# Side-chain replacements in a nanobody against NikE

Target, the bacterial nickel import ATP-binding protein NikE: MYLLELKGIFKSYRRGGLFGTRERISVLKDIHLGLEEGACVGLLGRSGCGKSTLGRIALNLEPPDAGQVFYQGRRLETLNREAYREYRRNAQVVFQNSQGATNPRLTAGEIIAEPILNFENPEKKALRRRVDELLERVGLASADAEKSPRQFSGGELQRICIARAIALSPRLIVLDEAVSSLDMLIQARIIDLLLELQRELKMTYLFISHDIRVLLKVSDRLVVMHDGRLVEQSLDMEAVDGFTHPMFTRLLEAILPPTPARVN

Starting nanobody, numbered sequentially rather than by an antibody scheme: QVQLVESGGGVVQPGRSLRLSCAASGFEDDIFTEGWYRQAPGKQRELVASIRISKGRKNYADSVKGRFTISRDNSKNTMYLQMNSLKPEDTAVYYCATLRLFEYGIELYWGQGTQVTVSS

This is the structural model for those sequences.
Amino acid sequence: MYLLELKGIFKSYRRGGLFGTRERISVLKDIHLGLEEGACVGLLGRSGCGKSTLGRIALNLEPPDAGQVFYQGRRLETLNREAYREYRRNAQVVFQNSQGATNPRLTAGEIIAEPILNFENPEKKALRRRVDELLERVGLASADAEKSPRQFSGGELQRICIARAIALSPRLIVLDEAVSSLDMLIQARIIDLLLELQRELKMTYLFISHDIRVLLKVSDRLVVMHDGRLVEQSLDMEAVDGFTHPMFTRLLEAILPPTPARVN
Amino acid sequence: QVQLVESGGGVVQPGRSLRLSCAASGFEDDIFTEGWYRQAPGKQRELVASIRISKGRKNYADSVKGRFTISRDNSKNTMYLQMNSLKPEDTAVYYCATLRLFEYGIELYWGQGTQVTVSS
């Protein structure tokens, strides 16, 4: 049923205090989250609320302090080396800062090829063909393979990061504020690309954002993080009483920034 | 301001078809789900069909599955309900409805309604 399931996840961190006192900061408190295969689950919350921590735990980049993560019904902690490598192949990420997520000394083609080279041993011609296909799939030209990250707009470089993320035909992509740094026109185009790729490749998304408008557009389900806990809200019309209820409005007010006046 | 304009209602014989339309105008970027409700005389309003605007996910009431089809033309910001094999039980006022984000809340907006009558 679920591609990935988080059960009873807790996470805290220690940090130094002013006088050398160590302080425990609880970030995730009894998190339960299931990601259905082929779905987009939107995760909404304020900056610093634990959204990225949950994303890293889902990617198996960081262990939880308590609780378990299941991939296709199997605990990630119990995977042998081969199964773990297969999980790493199938769980990929796109970050907000495309410049910080790419090696500036590599070309776009080399950036896209990185996961392929890490997991496979393709012939040079076959690799070039795959890179060209990935570029075309994200709306870029084959000639762009030779450019460095500095030669791309932010939106173009994010398309390169998306091409890298889909290169191994993953089953899961965590999108960590993947459109937040882009202007509205480019943001809309990247969202359209991500939705098209999800449908075509039948991928599962965990879409992390602080922008509810983005999440309402892309999500099958909305999950709101507040005070280290999750509140789930279906986006189907049958659930209308839930999200028109005053308690949900108050939850949104607690986590969203003040809304500026709209300009049309 | 948001406006919802329904059209396509009328009087038809059992077994025939009608196509309802709902055109939305206003803050289209803030609308994320649309649907059709109906209310027969003396009965409670019920959800007939709904569609997620960007995802295209559709839901139907059991009483209309296989007979009704909801669709949307995003370029015209218009939703449709194709009603085939109509029965007298389908007689009702049909309302277009939308869910939108407004400020910090989600609001449900209604159209004026269009009468569908299936006479035997």

Every structure and binding effect described here is computed, not measured.

## CDR3 and the neighboring loops

In step 1, the F32M/L101I/Y104T variant loses heavily on predicted affinity against the starting design, the initial parent. In that parent, binder F32 and L101 share target L216, and binder Y104 lies along target L256 to P258, hydrogen-bonding to the nearby backbone. Removing the aromatic rings may cost nonpolar contact, but the variant cannot be placed reliably enough to tell.

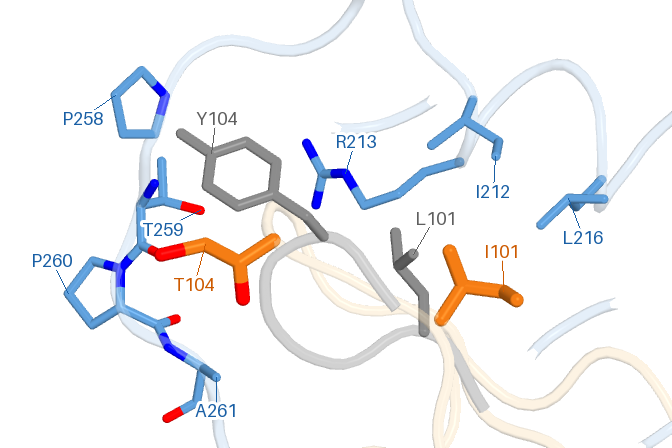
Y104T and L101I, with old side chains in gray, new ones in orange and target residues, including I212, R213, L216 and P258, in blue. Each close-up shows one of several predicted models, with close polar atoms joined by dashes; the text goes by what most predictions agree on, which may be fewer bonds.

With F27L/S54W/I106L in step 2, the binder is predicted to bind far more loosely. In the parent, S54 rests against target K217 and I106 against target F243, while F27 has no stable partner. Tryptophan may be too bulky at position 54, though no dependable pose emerges and no replacement is tested alone.

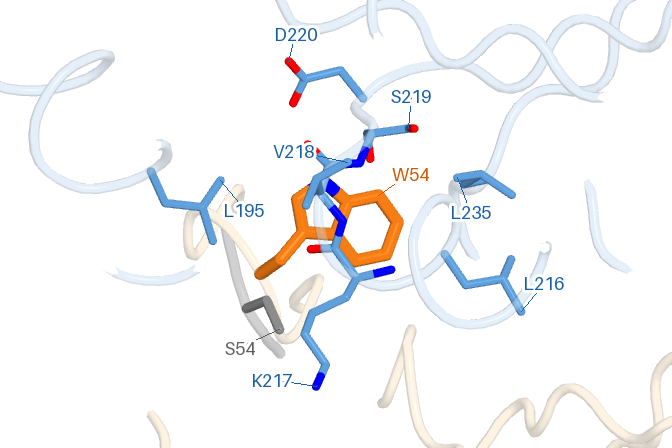
S54W, laid onto the parent's pose, near target L195, K217 and D220.

## CDR2 and the target's acidic patches

Applied to the parent in step 3, R52H favors predicted binding. The CDR2 arginine hydrogen-bonds to the backbone of target L216 and S219 and contacts L235. Histidine keeps the L216 bond and settles against target K217, suggesting that a compact hydrogen-bonding side chain suits this site. Although binder Y104 loses its packing against target P257 and P258, R52H is carried forward.

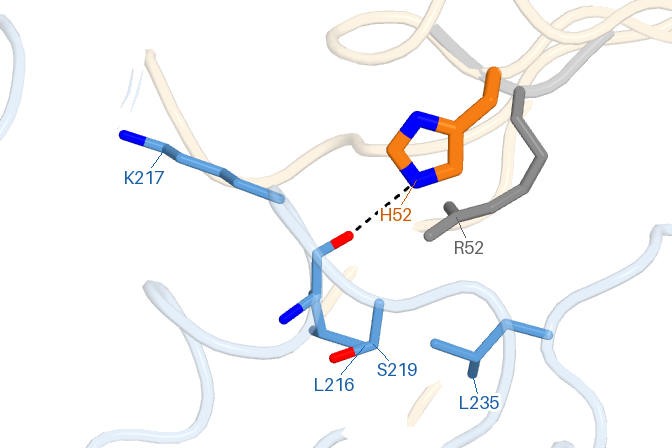
R52H beside target L216, K217, S219 and L235.

Step 4 tests H52K/Y104G/L108R, and the computed verdict is an improved binder. Binder K52 bonds to the backbone of target L216 and K217. Position 108 trades nonpolar contact with target V240 for salt bridges to E238 and D241, while G104 gives up the tyrosine's contacts and only grazes the target. The pose shifts, so that binder T33 gains a hydrogen bond to target E238 and binder D30 loses its salt bridge to target R213. The new charge pairing plausibly outweighs the losses, but credit belongs to the whole set, which enters the parent.

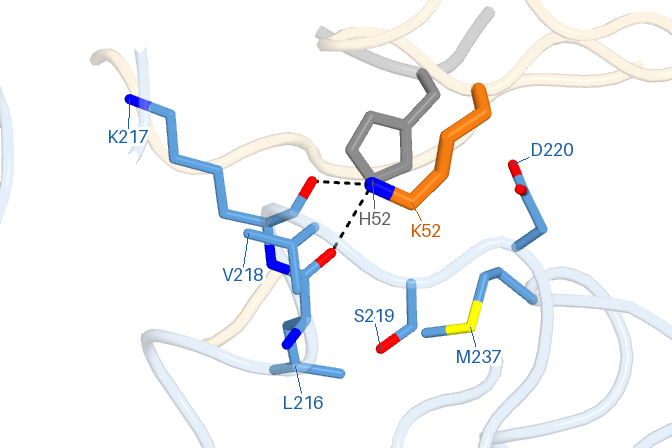
H52K beside target L216, K217, D220 and M237.

In step 5, S50K/K52S/I106T yields a far looser binder in the prediction. The parent's S50 touches target E238, its K52 bonds to the target backbone, and its I106 sits among target L216, F248 and L252. Serine may fall short of that backbone, and threonine may be too polar for the hydrophobic patch, but the variant's pose is too uncertain to confirm either idea.

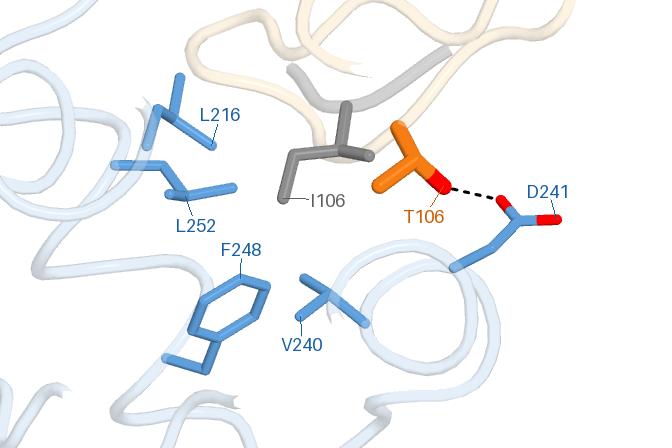
I106T among target L216, D241, F248 and L252.

Where S54N/R57L/N59S is made, in step 6, modelled affinity slips. Binder N54 still touches target K217 but lacks serine's bond to its backbone. Binder L57 loses arginine's salt bridge to target D220 and its backbone bond to G38, and S59 gives up a marginal contact with target D236. The lost polar interactions are a likely cause.

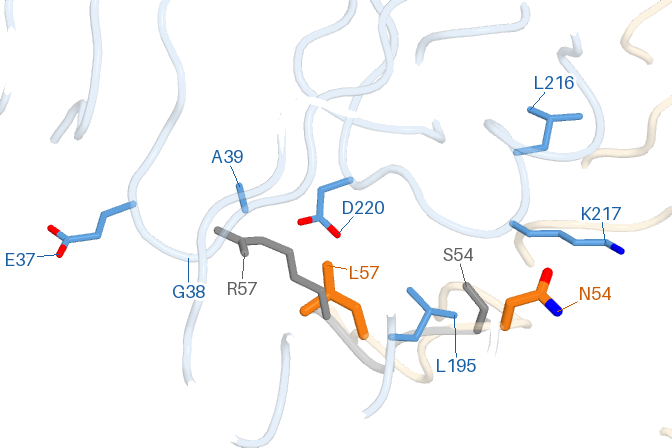
R57L and S54N near target G38, A39, K217 and D220.

Against the parent, the R57K/E107K/R108L variant of step 7 loses by a wide margin on predicted affinity. Binder K57 keeps the charge but not the salt bridge to target D220, and K107 merely brushes target T244. Binder L108 returns to target V240, forfeiting the bridges to E238 and D241. The pose shifts and regains some starting contacts, which suggests that R108 helps hold the newer arrangement.

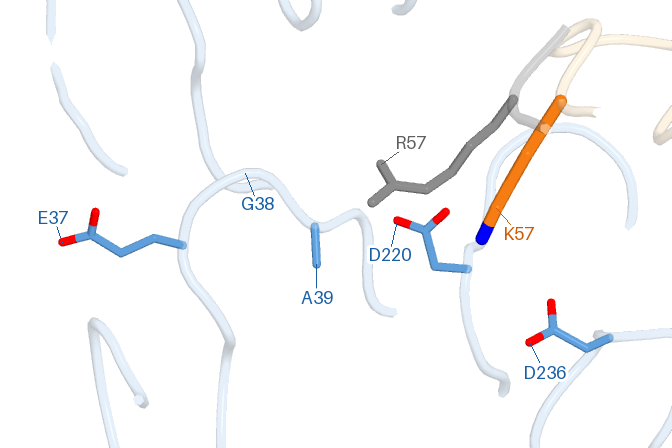
R57K near target G38, D220 and D236.

## The hydrophobic patch and its polar neighbors

With K52H/S54L/L101Y in step 8, the binder is expected to bind more tightly. Binder Y101 keeps leucine's contacts with target R213 and L216, exchanges I255 for I212 and L252, and hydrogen-bonds to the L252 backbone. Tyrosine seems to suit this site by pairing a broad ring with a hydroxyl. Binder H52 and L54 both give up bonds to the target K217 backbone but lie against that residue, and L54 also reaches target L195. All three replacements pass into the parent, their separate contributions unknown.

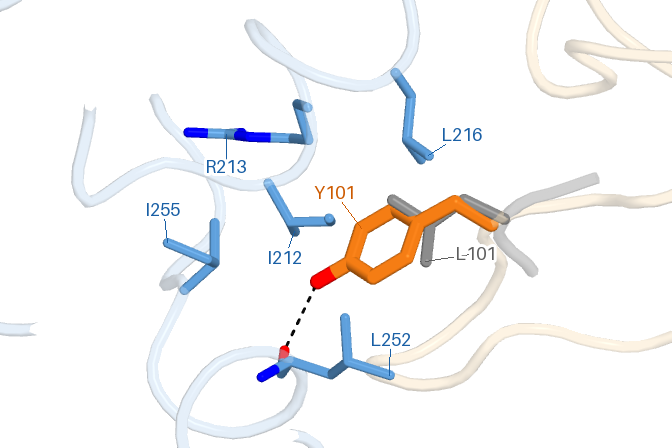
L101Y among target I212, R213, L216, L252 and I255.

For E28D/G35L/I106M in step 9, the predicted verdict is an impaired binder. Binder D28 loses a faint contact with target R262, while M106 keeps isoleucine's partners and adds target L216. Binder L35 presses against target E238, whose hydrogen bonds move from binder T33 and Y37 to S50 and N59. Filling the space left by glycine may disturb a better polar arrangement.

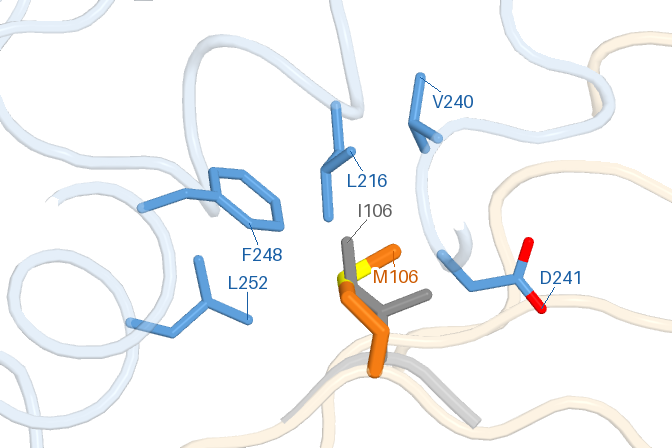
I106M among target L216, D241, F248 and L252.

In step 10, K55R/R57K/Y101L yields a binder modelled as looser. Binder R55 preserves lysine's polar bonds to target Q198, V218 and D220 but loses L195. Binder K57 no longer forms a salt bridge with target D220, and L101 loses target I212 and L252. These losses fit a preference for R57 and Y101 without isolating either.

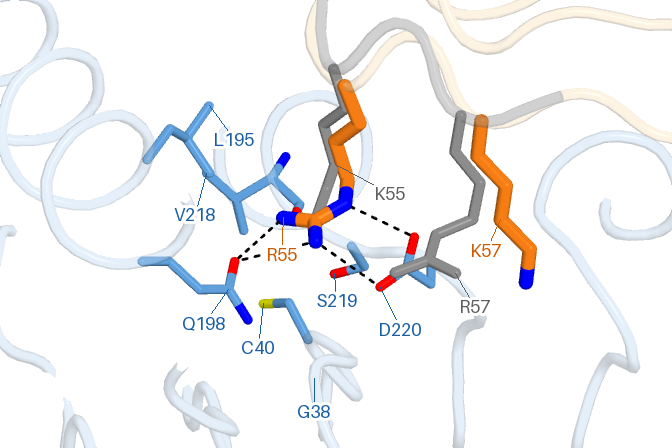
K55R and R57K near target L195, Q198, V218 and D220.

## The CDR3 tip

Where E103D is made, in step 11, predicted affinity is essentially preserved. The glutamate has no persistent target contact and the aspartate only skims target L256, so shortening this side chain probably matters little. The parent keeps E103.

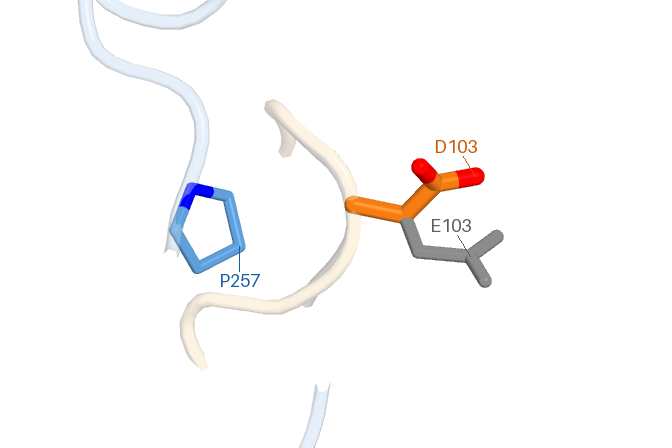
E103D near target P257.

## Binder position 52 and the surrounding loops

Applied to the parent in step 12, T33H/H52I/K55E strongly disfavors computed binding. The variant has no trustworthy pose, so any explanation rests on the parent. Isoleucine's side chain cannot replace the bond from binder H52 to the target L216 backbone, and E55 would put a negative charge beside target D220. Histidine may also upset the bond between binder T33 and target E238.

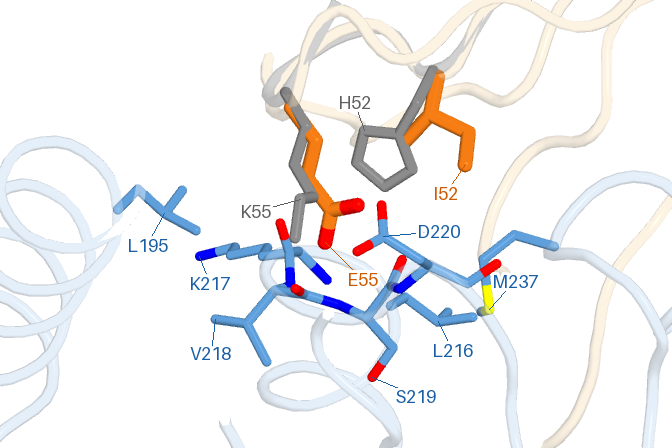
K55E and H52I, laid onto the parent's pose, near target L216, K217, V218 and D220.

Step 13 tests E34S/H52K/R108I, and the computed verdict is a severely impaired binder. Binder position 34 stays marginal, while K52 leaves target L216 for S219, D220 and L235 as the pose shifts. Binder I108 meets target V240 in place of the salt bridges, and binder T33 and Y37 lose their bonds to target E238. Since K52 is accommodated in step 4, the loss of R108 is the likelier cause, echoing step 7.

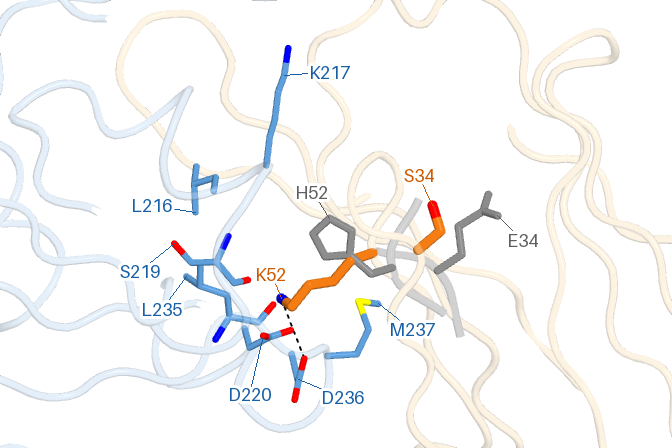
H52K and E34S near target L216, D220, L235 and M237.

In step 14, H52E/R57Y/G104N yields a binder predicted to be much looser, with no well-defined pose. The parent's H52 bonds to the target L216 backbone, its R57 pairs with target D220, and its G104 lightly touches target L252 and E253. Adding an acid while removing a base plausibly makes CDR2 a poor match for the surface around D220.

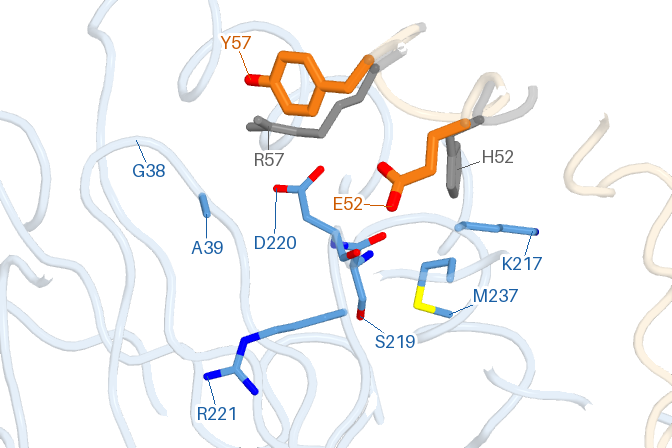
R57Y and H52E, laid onto the parent's pose, near target K217, D220 and M237.

## The whole interface

The best design is that of step 8, which is predicted to bind far better than the start and differs from it by R52H/S54L/L101Y/Y104G/L108R: QVQLVESGGGVVQPGRSLRLSCAASGFEDDIFTEGWYRQAPGKQRELVASIHILKGRKNYADSVKGRFTISRDNSKNTMYLQMNSLKPEDTAVYYCATLRYFEGGIERYWGQGTQVTVSS

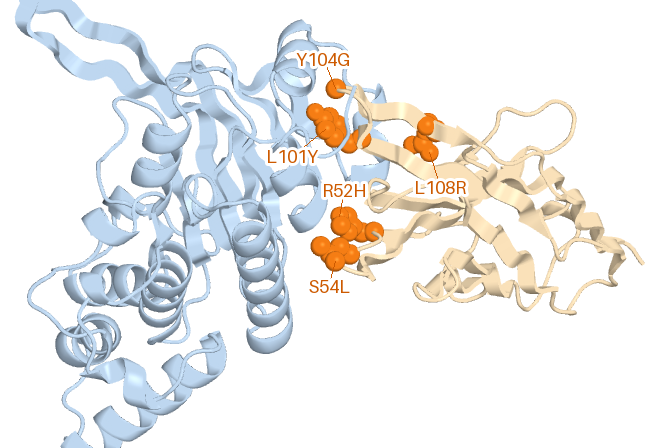
The final complex, with the target in pale blue, the binder in pale orange and side chains that differ from the start as orange spheres.

The predictions favor positive charge facing two acidic sites: binder K55 and R57 at target D220, and binder R108 at target E238 and D241, with binder T33 and Y37 also hydrogen-bonding to E238. They favor histidine at binder position 52 for the target L216 backbone, the only gain traced to a single replacement. Nonpolar contact comes from binder F32, Y101 and I106 around target L216, F248 and L252, and from binder L54 at target L195. Position 103 accepts either acid, and position 104 need not be aromatic.

On the evidence of combined replacements, the predictions disfavor acidic residues at binder positions 52 and 55, loss of arginine at 57 or 108, tryptophan at 54, leucine at 35 and threonine at 106.